Interviewer: Which residue stands out at this site?

Designer: The target's only tryptophan, which sits on a helix beside a surface of strands and loops. The target is ribosomal protein L27 from Hamiltosporidium, or possibly one domain of it, and the binder is a nanobody. Every structure and binding effect here is a computed prediction, not a measurement.

Interviewer: The target sequence is: MIFKKNMFVVMTRGRFAGCKATVIKADENSDRVVVAGIAKVPKFSDKEEKVLKKRMNVFVKKINKIHLLATRYKGDTGISNINFDGAFESPASKKTAVMQVTKVFETALINKKVPWLFQKLDLN

The starting nanobody is: QVQLQESGGGLVQAGGSLRLSCAASGNTDGIGEMGWYRQAPGKEREFVAAIDLGGRILYADSVKGRFTISRDNAKNTVYLQMNSLKPEDTAVYYCASDLGRYWGQGTQVTVSS

How do they meet?

Designer: Numbering runs sequentially along each chain, without an antibody scheme, and residues are the binder's unless I assign them to the target. In CDR3, L99 rests on that tryptophan, target W116. In CDR2, D52 and R56 hydrogen-bond to the backbone of target A70 and L68. Framework Y37 and F47 cover target L121.

Interviewer: How does D52→L + R56→E stack up against the start?

Designer: Far behind in predicted binding, with no reliable pose. Leucine cannot make D52's hydrogen bond, and glutamate reverses the charge at 56. Either could be responsible.

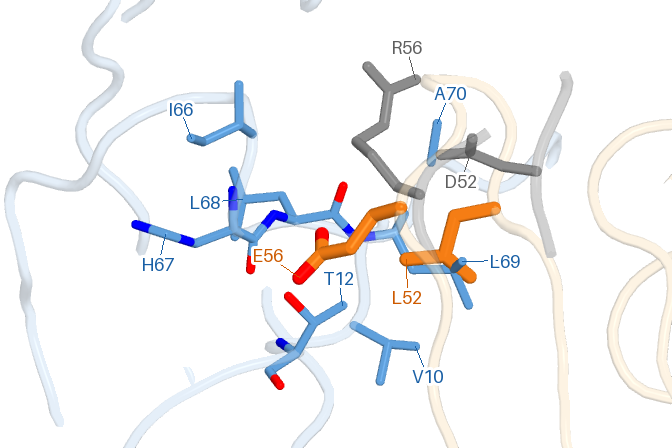
D52→L + R56→E overlaid on the earlier pose near target L68, L69 and A70, with old side chains gray, new ones orange and target residues blue. Here and below, any dashes link polar atoms that lie close in one sampled model; the discussion ignores those that don't recur across predictions.

Interviewer: Is G30→I + R56→N a gain or a loss?

Designer: Seemingly a large gain, making it the running best. N56 gives up arginine's contact with target F3, keeps target I66 and L68, and adds a hydrogen bond to the backbone of target K65. A short amide plausibly suits that exposed backbone. In CDR1, position 30 only grazes target R72 before and after, while CDR3's R101 now meets target Y73. Neither mutation can take sole credit.

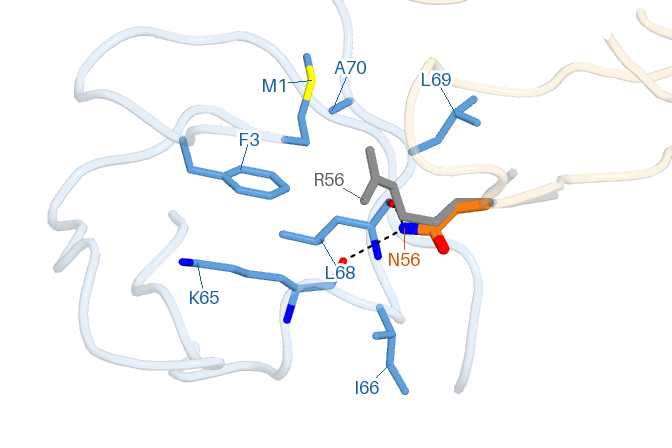
R56→N beside target K65, I66 and L68.

Interviewer: Choose a label for G32→S: beneficial, detrimental or neutral.

Designer: Strongly detrimental, by prediction. This CDR1 glycine skims target A70 and R72. Serine presses on that arginine, and D98 gains a backbone bond to target Y73, but E33 loses target T71, F47 loses target L121, and D61 loses its backbone bond to target L123. I infer that even a small side chain here shifts the whole binder.

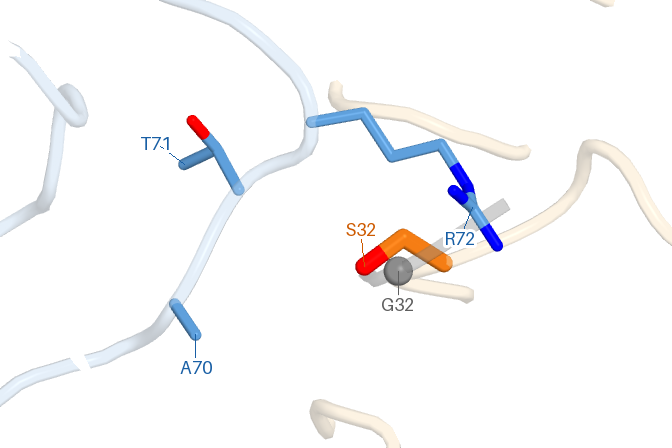
G32→S beside target A70, T71 and R72.

Interviewer: Is binding stronger or weaker with D98→S?

Designer: Predicted weaker. In CDR3, D98 lies against target T71 and hydrogen-bonds to the backbone of target R72. Serine, perhaps too short, does neither and merely brushes target W116. E33 also loses target T71.

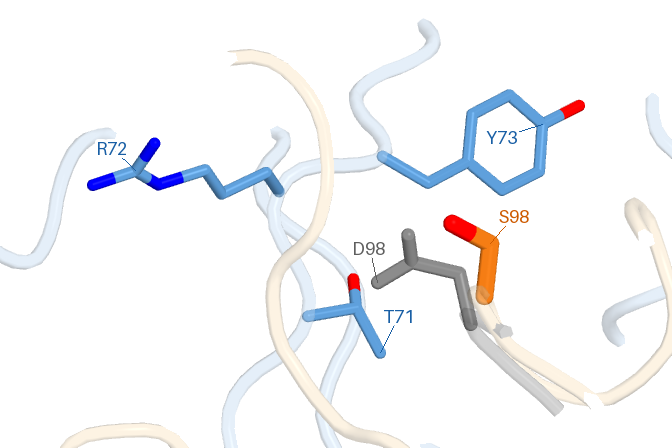
D98→S near target T71, R72 and Y73.

Interviewer: Where does D98→G + L99→N stand against the running best?

Designer: Far behind, with no dependable pose predicted. Glycine removes D98's side chain, while asparagine puts a polar group where leucine lies against target V10, T71 and W116. Both could hurt.

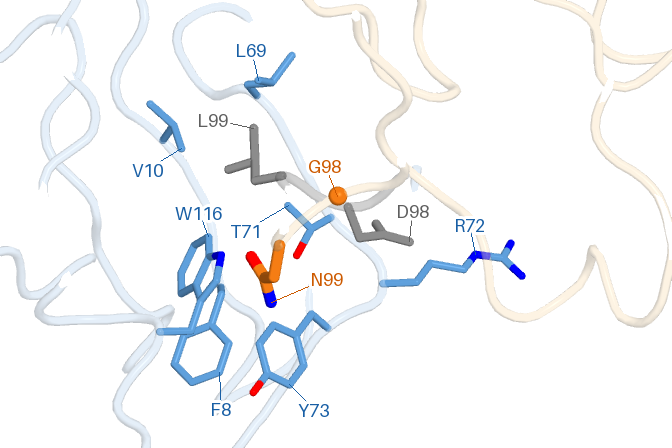
D98→G + L99→N overlaid on the earlier pose near target V10, T71, R72 and W116.

Interviewer: Gain or loss for A50→L + N56→Y?

Designer: Seemingly a heavy loss, and the placement becomes uncertain. In CDR2, A50 sits against target L69, where leucine may not fit, and tyrosine replaces the amide that bonds to the target backbone. Their effects cannot be separated.

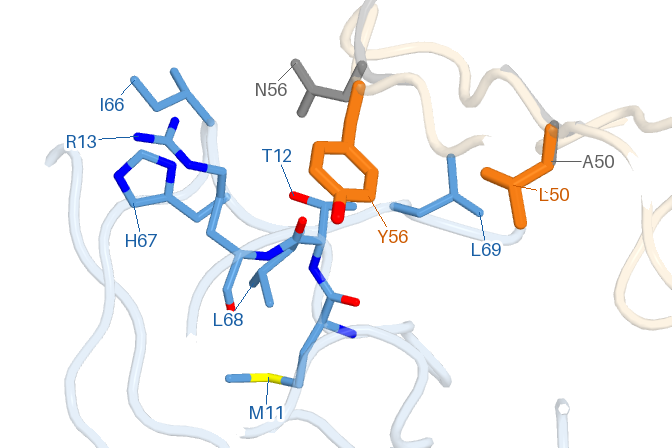
A50→L + N56→Y overlaid on the earlier pose near target I66, L68 and L69.

Interviewer: Which label fits I31→V + E33→A?

Designer: Beneficial in the prediction, so both CDR1 mutations carry forward. Position 31 still only skims target R72. A33 keeps glutamate's contact with target L69 but drops target T71, and L99 likewise trades target T71 for L69. Removing a charge beside that leucine may help, though the valine could contribute too.

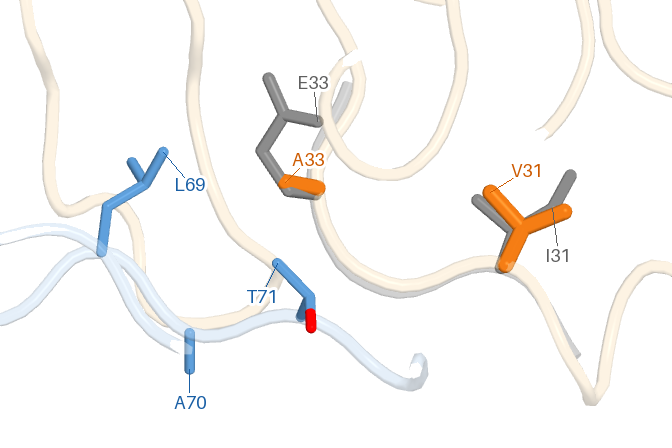
I31→V + E33→A near target L69, A70 and T71.

Interviewer: Stronger or weaker with L99→V?

Designer: Predicted stronger, and it becomes the running best. Valine keeps target V10 and W116, including its own backbone's hydrogen bond to the tryptophan, and exchanges target L69 for L121. A compact side chain that branches near the backbone seems to suit this hydrophobic patch.

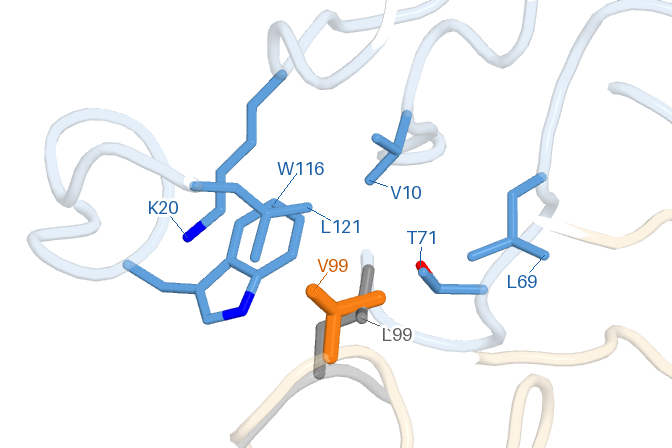
L99→V among target V10, L69, W116 and L121.

Interviewer: How does G32→N compare with the running best?

Designer: It falls far behind, with no convincing pose predicted. Glycine lies just within reach of target A70, T71 and R72. As with serine, there may be no room, or the loop may need glycine's flexibility.

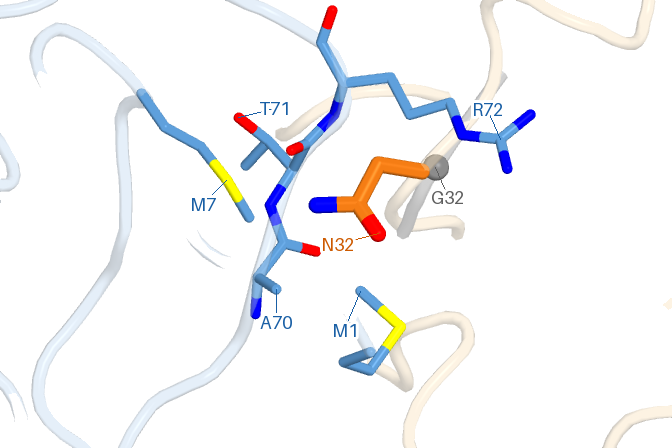
G32→N overlaid on the earlier pose near target A70, T71 and R72.

Interviewer: Do you read D52→N + L53→E as a gain or a loss?

Designer: A large predicted loss, without a settled pose. Asparagine keeps the size of D52 but changes its charge and hydrogen bonding beside target A70. Glutamate replaces a CDR2 leucine that leans on target M1 and R72. Either may be the cause.

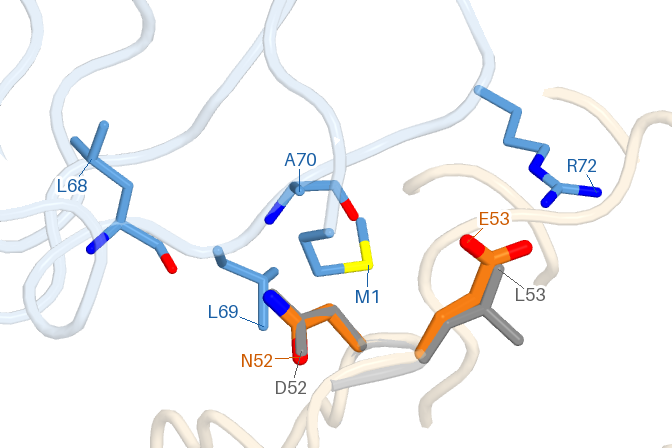
D52→N + L53→E overlaid on the earlier pose near target M1, A70 and R72.

Interviewer: What label goes on V31→W + G32→E?

Designer: Strongly detrimental, as modelled, and no trustworthy pose emerges. Both positions make only glancing contact around target R72. Glutamate might seem a partner for that arginine, but smaller replacements for G32 already fare badly. The tryptophan's share is unknown.

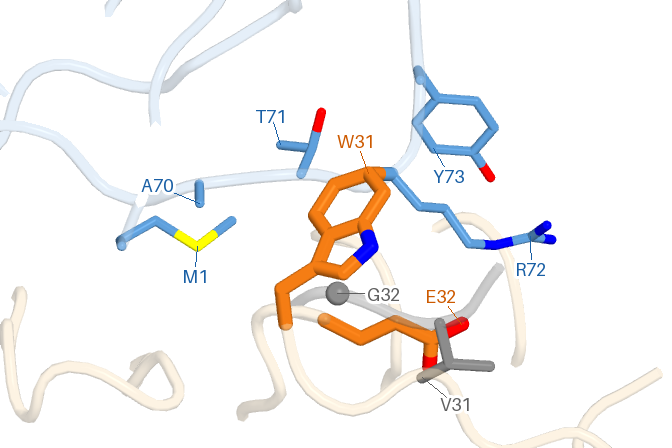
V31→W + G32→E overlaid on the earlier pose near target T71, R72 and Y73.

Interviewer: Does G54→Q + R101→L bind more strongly or more weakly?

Designer: Neither; the prediction is about equal, so the running best stays. In CDR2, Q54 rests on target M1, which glycine hardly reaches. L101 keeps target Y73 and adds W116. Extra contact does not guarantee a gain.

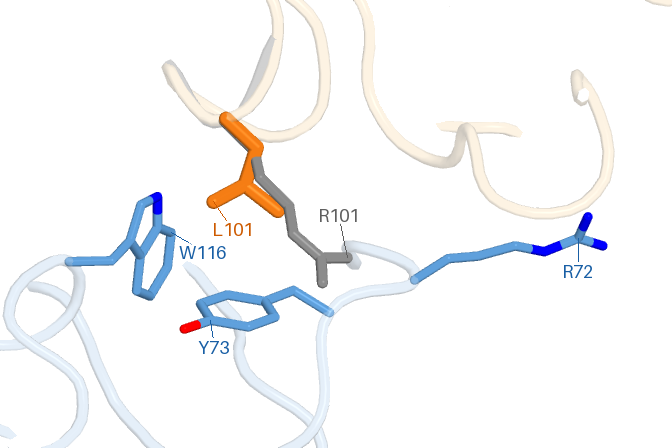
R101→L beside target Y73 and W116.

Interviewer: How does D52→N + Y59→R stack up?

Designer: Far behind the running best, with no secure pose predicted. Y59, in CDR2, only brushes target L123, whereas D52 bonds to target A70. That makes the asparagine my suspect, although the arginine is not cleared.

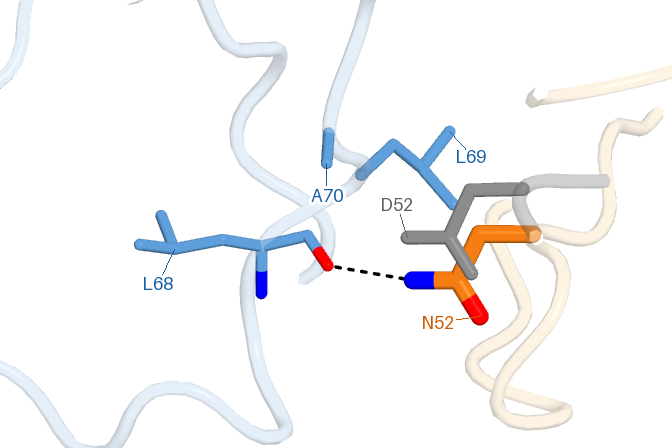
D52→N near target L68, L69 and A70.

Interviewer: Is G32→H + L58→V a gain or a loss?

Designer: Seemingly a large loss, leaving the pose unresolved. Histidine puts a ring at the glycine position. In CDR2, L58 touches target T12 and L123, and valine may fall short of them, but losing G32 could be explanation enough.

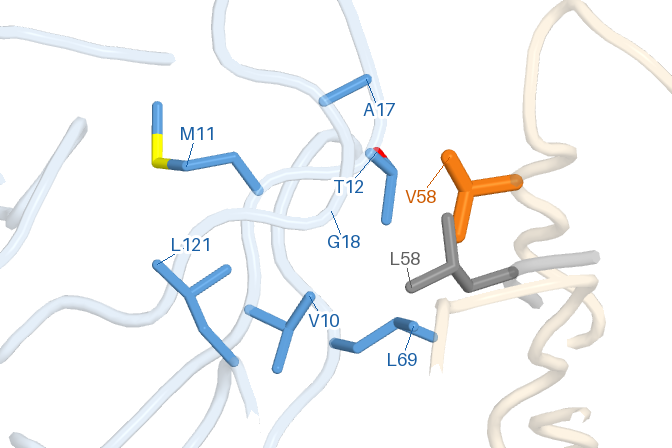
L58→V near target V10, T12 and L121.

Interviewer: And your label for L58→V + D98→S?

Designer: Strongly detrimental by prediction, with no credible pose. D98→S alone, on an earlier design, gives a milder setback and keeps a pose. That suggests shortening L58 adds a cost, though the backgrounds differ.

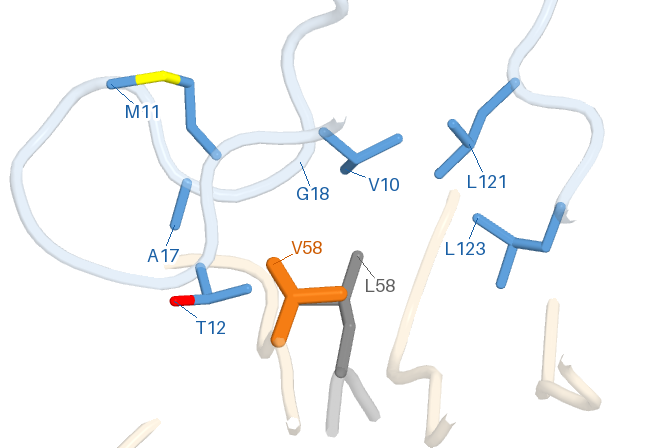
L58→V near target T12, L121 and L123.

Interviewer: Stronger or weaker for D52→N + R101→W?

Designer: Predicted much weaker, and the binder has no clear placement. Tryptophan adds bulk where R101 meets target Y73. Still, every design replacing D52 loses its pose, so the carboxylate probably matters, perhaps by accepting a hydrogen bond from the backbone of target A70. It is never mutated alone, however.

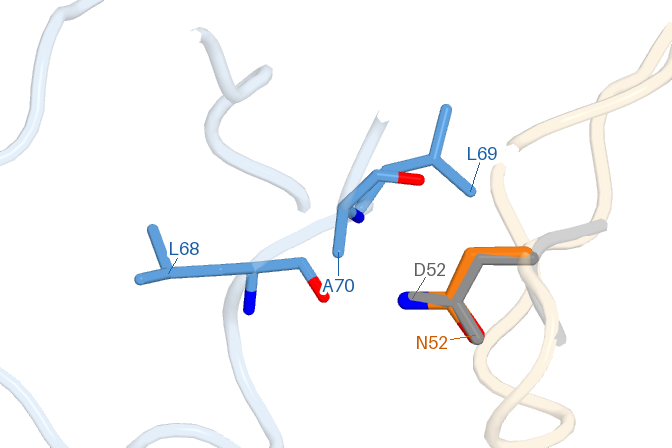
D52→N overlaid on the earlier pose near target L68, L69 and A70.

Interviewer: Where does V99→L + R101→L land against the running best?

Designer: Behind it in predicted binding. L99 keeps target W116 and L121 but swaps target V10 for L69. L101 stays on target Y73 and adds a backbone hydrogen bond there. The result agrees with the earlier preference for valine over leucine.

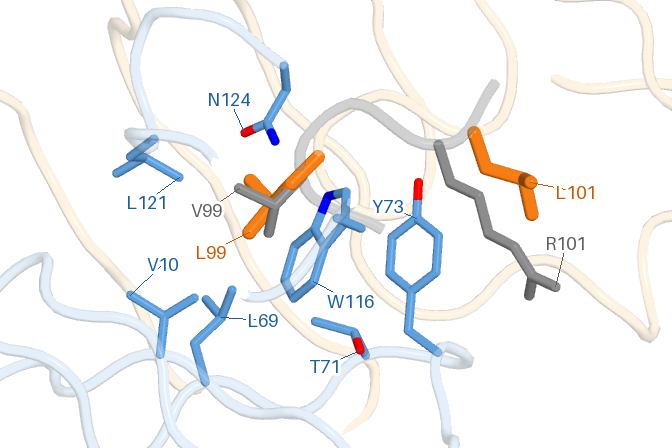
V99→L + R101→L near target V10, L69, Y73 and W116.

Interviewer: Gain or loss with V99→I + R101→L?

Designer: Seemingly neither; a wash, so the running best stands. I99 touches the same target residues as leucine, and L101 lies on target Y73 and W116. With L101 in both designs, isoleucine fares better than leucine. The contacts do not explain why, but isoleucine shares valine's branching at the beta carbon, which may be the useful feature.

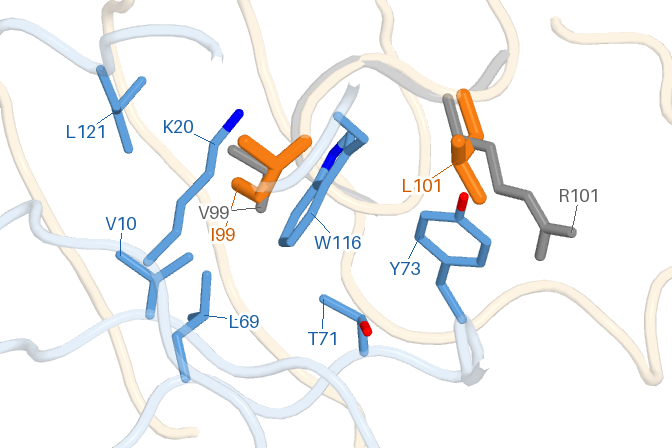
V99→I + R101→L near target V10, Y73, W116 and L121.

Interviewer: Which design is best overall?

Designer: The one carrying G30→I + I31→V + E33→A + R56→N + L99→V. It is predicted to bind far better than the start, with a confidently modelled interface.

Its sequence is: QVQLQESGGGLVQAGGSLRLSCAASGNTDIVGAMGWYRQAPGKEREFVAAIDLGGNILYADSVKGRFTISRDNAKNTVYLQMNSLKPEDTAVYYCASDVGRYWGQGTQVTVSS

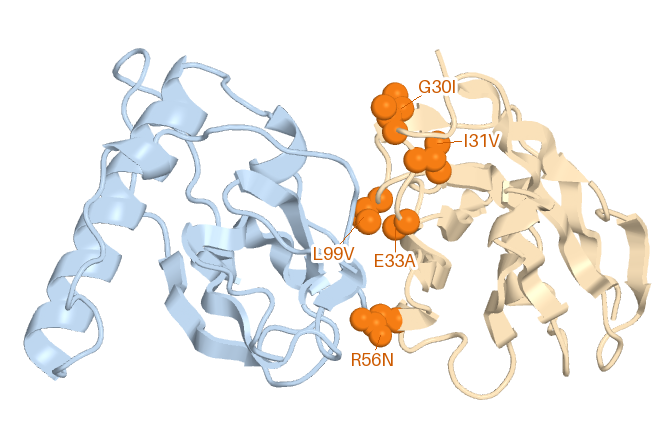
The whole final complex, with the target pale blue, the binder pale orange and side chains that differ from the start as orange spheres.

Interviewer: What does this target want from a binder?

Designer: The predictions favor short polar side chains that hydrogen-bond to its backbone: D52 at target A70, N56 at target K65 and L68, and D98 at target R72. Around these they favor well-fitted hydrophobic groups. Position 99 does best with a beta-branched residue against target W116 and L121, alanines at 33 and 50 meet target L69, and L58 reaches target T12 and L123. Y37, F47 and the backbone of D61 hold the target's tail, though none is mutated here.

They argue against replacing G32 or shortening D98. Replacing D52, shortening L58 and adding bulk at 50 or 56 also look risky, although that evidence comes from paired mutations. Positions 54 and 101 appear more forgiving, but the extra contacts made there bring no predicted gain.